Mutating a nanobody against an actinomycete cupin domain

The target is a cupin domain-containing protein from Actinomycetes: MTAGSAPEFERVNLSAIPLDPVVAHAGQGTIRATTVVTGAQLAGGCNFIDVAELPPGTTIGAHRHTPAQEEFYLILAGRGLMRREDRTFEVGPGDLIRNPPGGLHGLSNTSDDVLRLFVFELSVGGDG

The starting nanobody, numbered sequentially rather than by an antibody scheme: QVQLVESGGSLVQPGGSLRLSCAASGRISSNMLMGWFRQAPGKEREFVAAIRLSDGITNYADSAKGRFTLSRDNTKNTVYLQMNSLKPDDTAVYYCAALQGAFGIESPSLVQYWGQGTQVTVSS

The predicted pose of the binder on its target:
């Protein structure tokens, strides 16, 4: 399913959105993900809102963003191991993890349960 | 809001070279990923290569490494796939793809914009 023209909404339940199989940033295994709001649907400042479920043993591969991208991961459920630059730390429900402009990050589900992830990314430098 | 138009597909002999182009129009974001997938008859669409428009960072499938080069011209909103040392296994419809999202472009399910495809045929 492509999200280039995702439906407009007032309210959506993120647990009910259909997800598609994805290999994320050359990571291990297949996660399940979709775009909730595309950049084309947003008024500005935010590049997209995505959600994902990471089954046990899967990863979002480590990758570096440009200086124009500031991105946040919010853990909705489950636990995992977050990489930020040269640091690795455990994450769990309610954790909000910032990847500042130019930052490197990745996420591994090292647990026995599904990890649920909410992602949004902001434009740096004003006009997007 | 983004339209992708491919060109350059042709019939070539094994060992030959071919250059594909994809011109993008509409609302193009600097942090957009653009790239190429291909689909051989009877097979699923598979990732070939992608480039991030803002800084030119590239990513290649193993089947493309060393033989294909992806480049960009942001003044024309166009990406190019230079294919060298072509093999019969490279025969496919090549699709330009674009998206803006958190998880990369390697999986076709997240692609937000597709081109119409251009046929590449490698036969002796």
């Amino acid at each position: 399913m492509t999200a280039g023209s995702a439906p407009e909404f007032e309210r959506v339940n993120l647990s009910a959105i259909p997800l598609d199989p994805v290999v994320a940033h050359a990571g291990q295994g297949t996660i399940r993900a979709t775009t909730v709001v595309t950049g084309a649907q947003l008024a500005g400042g935010c590049n997209f809102i995505d959600v994902a479920e990471l089954p046990p043993g899967t990863t979002i591969g480590a990758h570096r963003h440009t200086p124009a991208q500031e991105e946040f991961y919010l853990i909705l459920a489950g636990r995992g191991l977050m990489r930020r630059e040269d640091r690795t730390f455990e994450v769990g429900p309610g954790d909000l993890i910032r990847n500042p402009p130019g930052g490197l990050h990745g996420l591994s589900n090292t647990s026995d349960d599904v990890l649920r992830l909410f992602v949004f990314e902001l434009s740096v430098g004003g006009d997007g | 809001q983004v339209q992708l138009v491919e060109s350059g597909g042709s019939l070539v002999q094994p060992g030959g070279s071919l250059r594909l182009s994809c011109a993008a129009s509409g609302r193009i974001s600097s942090n957009m990923l653009m790239g190429w997938f291909r689909q051989a008859p009877g097979k699923e669409r598979e990732f070939v290569a992608a480039i991030r428009l803002s800084d030119g960072i590239t990513n290649y499938a193993d089947s493309a490494k060393g033989r294909f080069t992806l480049s960009r011209d942001n003044t024309k909103n166009t990406v190019y796939l230079q294919m060298n040392s072509l093999k019969p296994d490279d025969t496919a419809v090549y699709y330009c793809a674009a998206l803006q999202g958190a998880f990369g472009i390697e999986s076709p399910s997240l692609v937000q914009y597709w081109g119409q495809g251009t046929q590449v045929t490698v036969s002796s």

Nothing here rests on measurement; all structures and effects on binding are predicted.

The first mutant carries Q100N, A102H, L110W and Q112N, all in CDR3. Binder Gln100 packs against target Asn47, Leu110 rests on Val22, and Gln112 grazes the surface. Binder Ala102 sits against target Phe48, Asp50 and Val119, its backbone hydrogen-bonded to His25 and Asp50. As a result of these mutations, predicted affinity decreases sharply. No reliable pose emerges, perhaps because the larger rings crowd the loop.

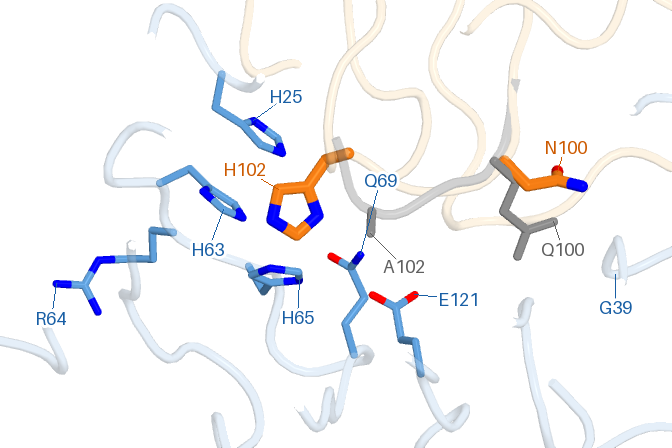
A102H and Q100N superposed on the parent pose near target His25, Gly39 and Gln69, with old side chains gray, new ones orange and target residues blue. Throughout, dashed lines are the polar contacts of just the one model drawn; a bond that most other predictions lack is treated as absent in the text.

Next come R52Q in CDR2 and S109R in CDR3. Binder Arg52 touches target Thr66 and hydrogen-bonds to the Arg64 backbone, while Ser109 lies against Asp20. Predicted affinity for this variant goes up substantially, and it becomes the parent sequence. Gln52 makes no lasting contact, but Arg109 forms a salt bridge with target Asp20, a plausible source of the gain. Binder Ser30 also picks up target Gln69, and Gln100 picks up Phe48.

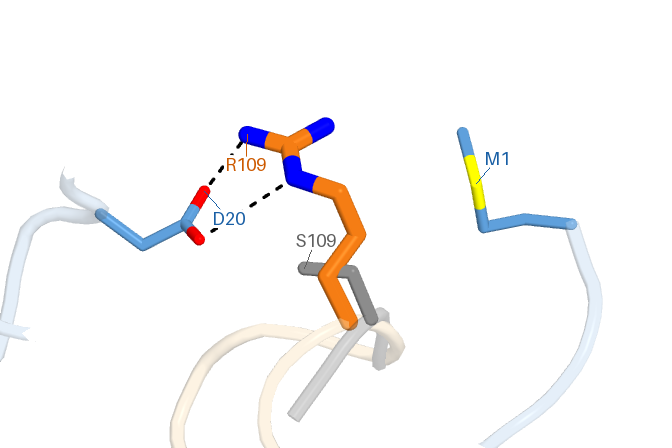
S109R beside target Met1 and Asp20, with the two binders superposed.

N59M in CDR2 joins G101R, G104D and I105L in CDR3. The old residues only brush the target: Asn59 at Val23, Gly101 at Phe48 and Asp50, and the other two at Val22. Logged, with predicted affinity much worsened. The complex has no dependable pose. The glycines may supply backbone flexibility or clearance that large, charged residues cannot.

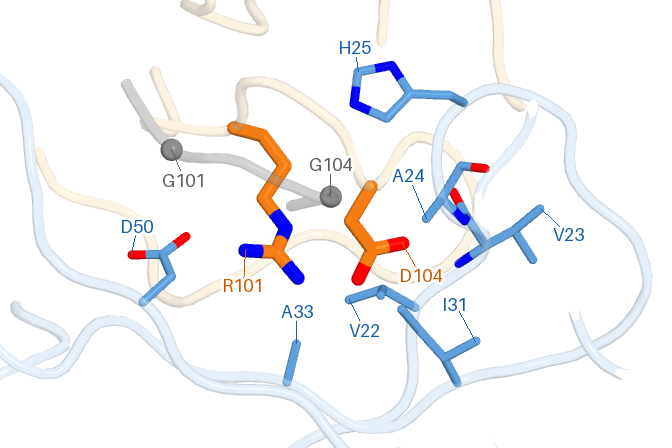
G101R and G104D superposed on the parent pose near target Val22, His25 and Asp50.

The next mutant combines S30A in CDR1 with S107D, R109G and V111T. Binder Ser30 hydrogen-bonds to target Thr66 and Gln69, Ser107 and Arg109 both engage Asp20, and Val111 skims the target's N-terminus. These mutations make the binder a far weaker one in the prediction. Its placement is uncertain, but losing the salt bridge while adding an acid beside target Asp20 is a likely cost.

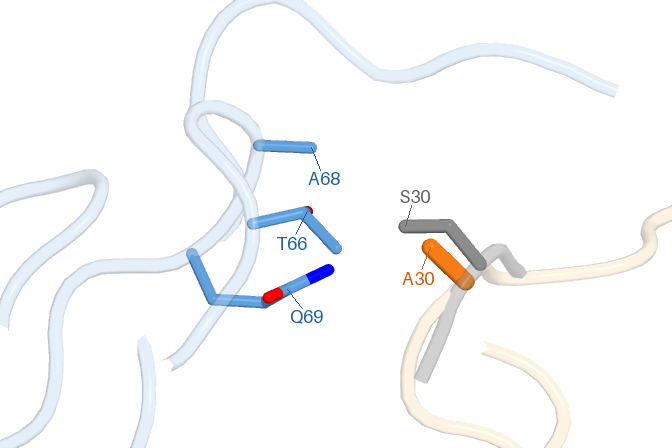
S30A superposed on the parent pose near target Thr66, Ala68 and Gln69.

S30N, F103R, P108I and R109E follow. Binder Phe103 fills a largely hydrophobic target pocket that includes Ala24, Ile31, Ala33, Ile60 and Val119. Ser30 and Arg109 make the polar contacts above, and Pro108 grazes target Ala3. On a quick pass, the set seems to hurt predicted binding badly. No trustworthy pose results. Burying a charge in the pocket and reversing the one facing Asp20 could each be responsible.

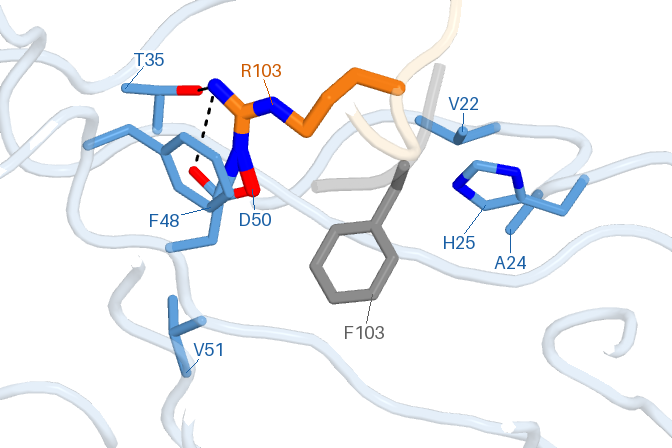
F103R among target Val22, Ala24, His25, Phe48 and Asp50.

I28F and V111I change binder residues that lightly touch the target's C- and N-terminus, respectively. As a result, predicted affinity decreases steeply. Neither new residue holds a contact. Binder Phe103 gains target Val22, but Glu106 loses it, and Gln100 leaves its packing on Asn47 and Phe48. The effect may be indirect, as the contacts do not explain its size.

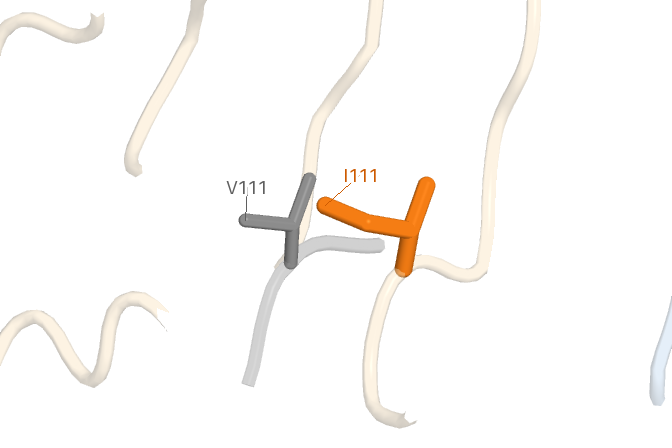
V111I, with no target residue near enough to draw.

N31S, Q52F, D55S and L99K span all three CDRs. Binder Asn31 touches target Gln69 and hydrogen-bonds to Glu121, Leu99 grazes Thr35, and Gln52 and Asp55 have no steady partner. Predicted affinity goes up, making this the parent sequence. Binder Ser31 now meets target Phe48, Phe52 packs against His25, Ser55 brushes Arg64, and Lys99 hydrogen-bonds to Thr35. Binder Ile57 and Asn59 also settle onto the target's Val23–Ala26 loop. This broader CDR2 contact probably helps offset a few losses elsewhere, including the Ser30 bond to target Gln69.

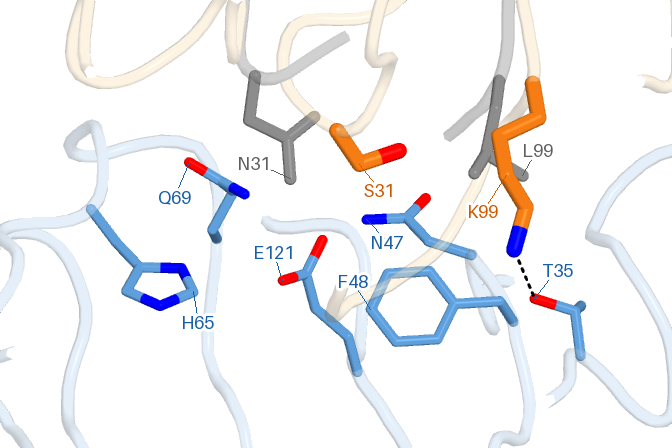
N31S and L99K near target Thr35, Phe48, Gln69 and Glu121.

The next set is R27H, Q100E, F103G and L110Y. Binder Arg27 has no regular contact, Gln100 hydrogen-bonds to the backbone of target Gly39 and Asn47, Phe103 fills the pocket, and Leu110 lies on Asp20 and Thr34. Logged, with modelled affinity greatly worsened. No convincing pose is found. Glycine would leave the pocket empty, and glutamate lacks glutamine's hydrogen-bond donor.

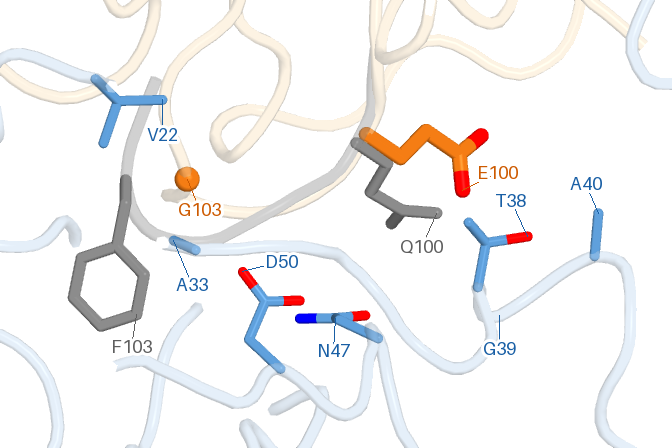
F103G and Q100E superposed on the parent pose near target Ala33, Gly39, Asn47 and Asp50.

F103L and L110E replace the binder's pocket ring and the leucine lying on target Asp20 and Thr34. The pair is expected to make it bind the target worse. Leu103 reaches only target Ala24, Ala33 and Ile60. Glu110 hydrogen-bonds to Thr34 and the Thr35 backbone but brings its charge close to Asp20. Poorer filling and repulsion apparently outweigh the new bonds.

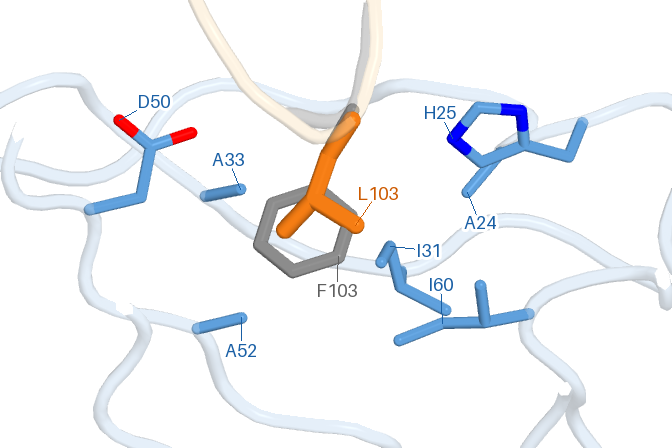
F103L among target Ala24, Ile31, Ala33 and Ile60.

F103Y adds a hydroxyl to the same ring, and S107N enlarges a binder serine that rests on target Asp20. At a quick look, predicted binding seems to suffer heavily. The pose is unresolved. The pocket may have no room or partner for a hydroxyl, though Asn107 could also be the cause.

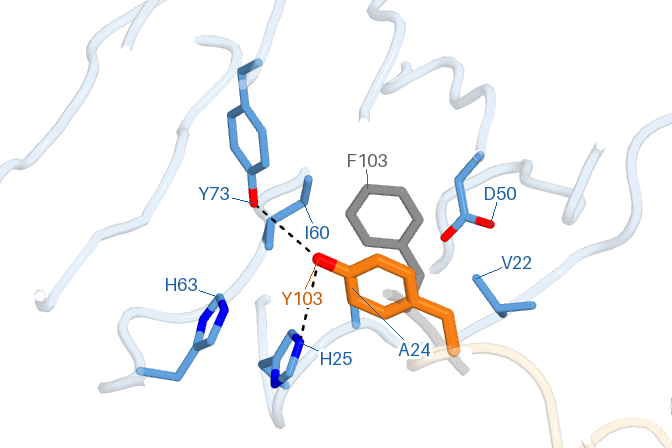
F103Y near target His25, Asp50, Ile60 and Tyr73.

S31R and F103M alter the binder's contact with target Phe48 and its pocket residue. With these, predicted affinity decreases. Arg31 forms salt bridges with target Glu71 and Glu121, while Met103 touches just Ala33, Ile60 and Tyr73. The new charge pairs seem unable to make up for the lost ring.

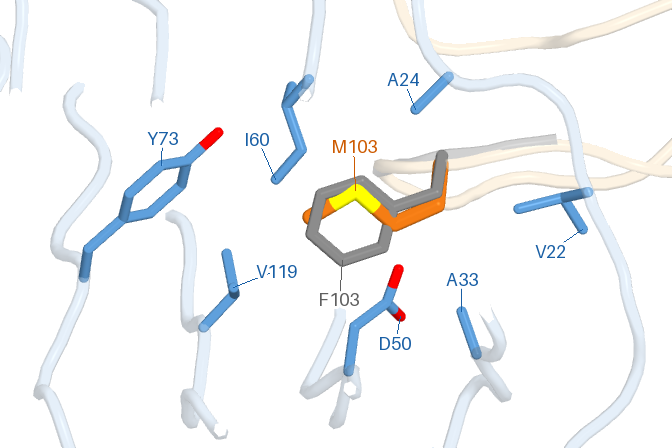
F103M among target Ala33, Ile60, Tyr73 and Val119.

S31T and F52T replace binder residues lying against target Phe48 and His25. Predicted affinity for the double mutant goes down. Thr31 shifts to target Gln69, Thr52 has no steady partner, and Gln100 loses its bond to Gly39. Threonine is probably too short to cover His25.

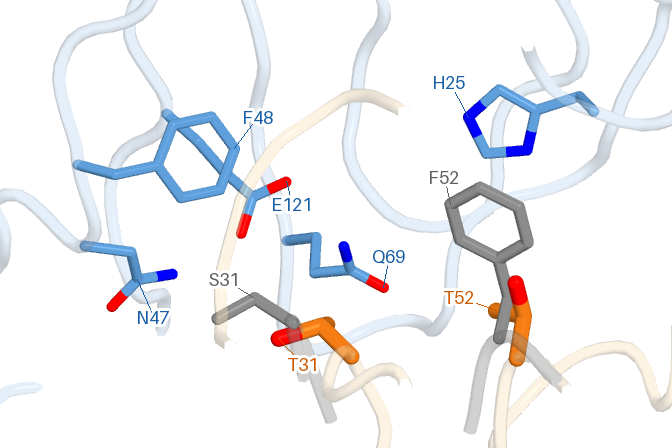
S31T and F52T near target His25, Phe48 and Gln69.

Q100H and A102N come next. Binder Gln100 holds the backbone of target Gly39 and Asn47, and Ala102 packs against Phe48 and Asp50. Logged, with computed affinity worsened. His100 moves to target Thr35 and Thr38. Asn102 keeps its backbone bonds and adds side-chain bonds to His25 and Glu71, but binder Phe103 loses target Ala24. The extra bonds may not repay the loss of glutamine's contacts.

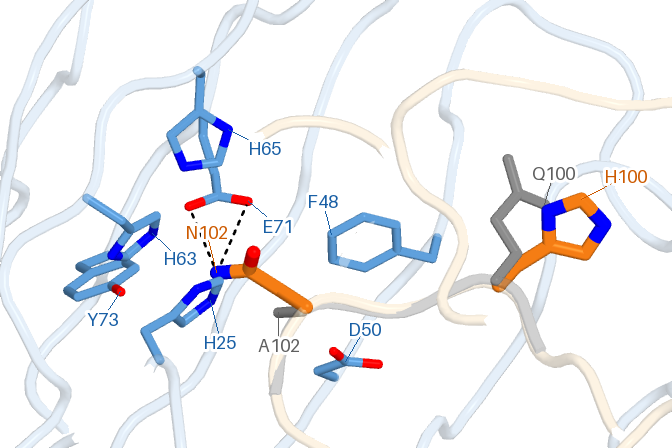
A102N and Q100H near target His25, Phe48, Asp50 and Glu71.

F52R, S55D, R109S and L110A restore three starting residues and shorten a fourth. Binder Phe52 covers target His25, Ser55 grazes Arg64, and Arg109 and Leu110 meet Asp20, the leucine also reaching Thr34. The prediction is that they make it bind far worse. Arg52 still touches target His25, but Ile57 lets go of it and Asn59 leaves Val23. Ser109 offers Asp20 only a hydrogen bond, and Ala110 falls short of Thr34. Both patches probably weaken together.

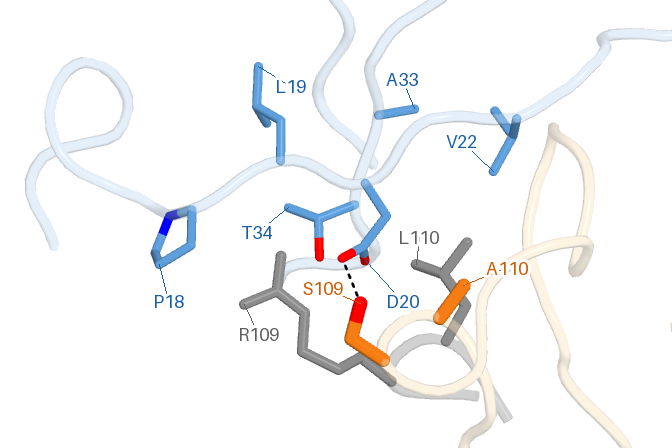
L110A and R109S near target Asp20, Val22 and Thr34.

In S30Q, F52N, S54Y and Q100N, the old binder residues bond to target Thr66, cover His25, skim the Arg64–Gln69 stretch and hold Gly39 and Asn47, respectively. A quick pass suggests the set hurts predicted binding. Tyr54 gains packing on target His65 and Thr66, but Gln30 only brushes Thr66, Asn52 loses His25, and the shorter Asn100 just touches Phe48. The lost contacts likely dominate.

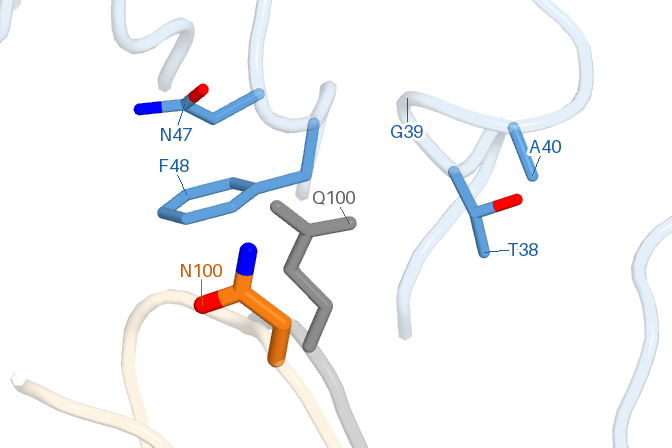
Q100N near target Gly39, Asn47 and Phe48.

S30R and L110R replace the binder serine bonded to target Thr66 and the leucine on Asp20 and Thr34. As a result, predicted affinity decreases. Arg30 touches Thr66 without the hydrogen bond. Arg110 trades Thr34 for Val22 and a bond to the Ala33 backbone, and forms no salt bridge with Asp20. Proximity to that acid appears insufficient to make arginine useful.

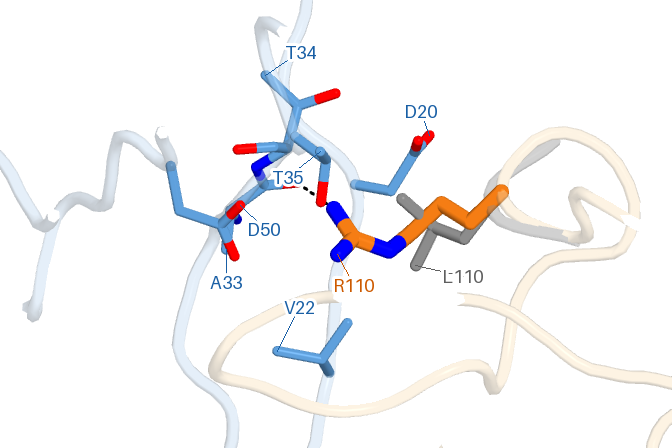
L110R near target Asp20, Val22, Ala33 and Thr34.

S30Q, F52V, F103L and I105P change the binder's contacts with target Thr66, His25 and the pocket, plus an isoleucine that grazes Val22. Predicted affinity for this variant drops a long way. No pose is reliable. Leu103 retained a pose in an earlier mutant, so the other changes probably contribute, perhaps through proline constraining CDR3.

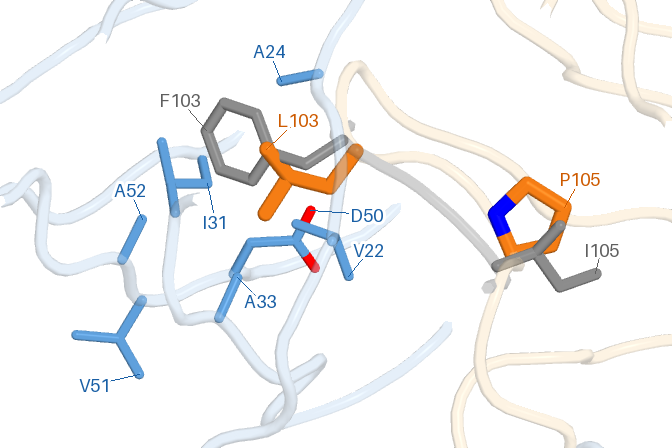
F103L and I105P near target Val22, Ala24, Ile31 and Ala33.

R27K alters a binder residue with no lasting contact, and L110N replaces the leucine on target Asp20 and Thr34. Logged, with predicted affinity worsened. Lys27 remains unengaged and Asn110 touches only Asp20, suggesting that leucine's nonpolar packing on Thr34 matters.

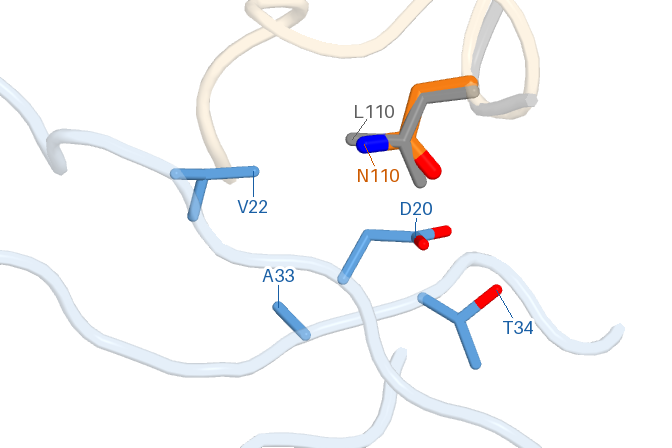
L110N near target Asp20, Val22 and Thr34.

The best design is the parent sequence established by the seventh mutant. It carries N31S, R52F, D55S, L99K and S109R, has a confidently modelled interface, and is predicted to bind far better than the start.

Its sequence: QVQLVESGGSLVQPGGSLRLSCAASGRISSSMLMGWFRQAPGKEREFVAAIFLSSGITNYADSAKGRFTLSRDNTKNTVYLQMNSLKPDDTAVYYCAAKQGAFGIESPRLVQYWGQGTQVTVSS

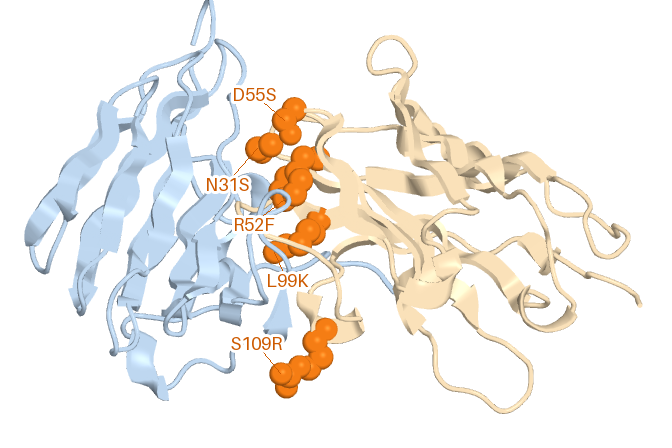
The final complex, with the target pale blue, the binder pale orange and side chains that differ from the start as orange spheres.

Every mutant changes several residues, so preferences at single positions are inferred. The predictions favor a CDR3 that places Phe103 in the target's hydrophobic pocket, beside a small Ala102 whose backbone bonds to His25 and Asp50. They favor binder Gln100 reaching the backbone of target Gly39 and Asn47, Lys99 bonding to Thr35, Arg109 pairing with Asp20, and a nonpolar Leu110 on Thr34. In CDR2, they favor an aromatic Phe52 against target His25, supported by Ile57 and Asn59. In CDR1, they favor small serines at 30 and 31, facing target Thr66 and Phe48.

They disfavor replacing the ring at 103, placing acids near target Asp20, shortening residue 52 and, more tentatively, filling in the CDR3 glycines. New hydrogen bonds or salt bridges do not rescue the mutants that give up pocket packing.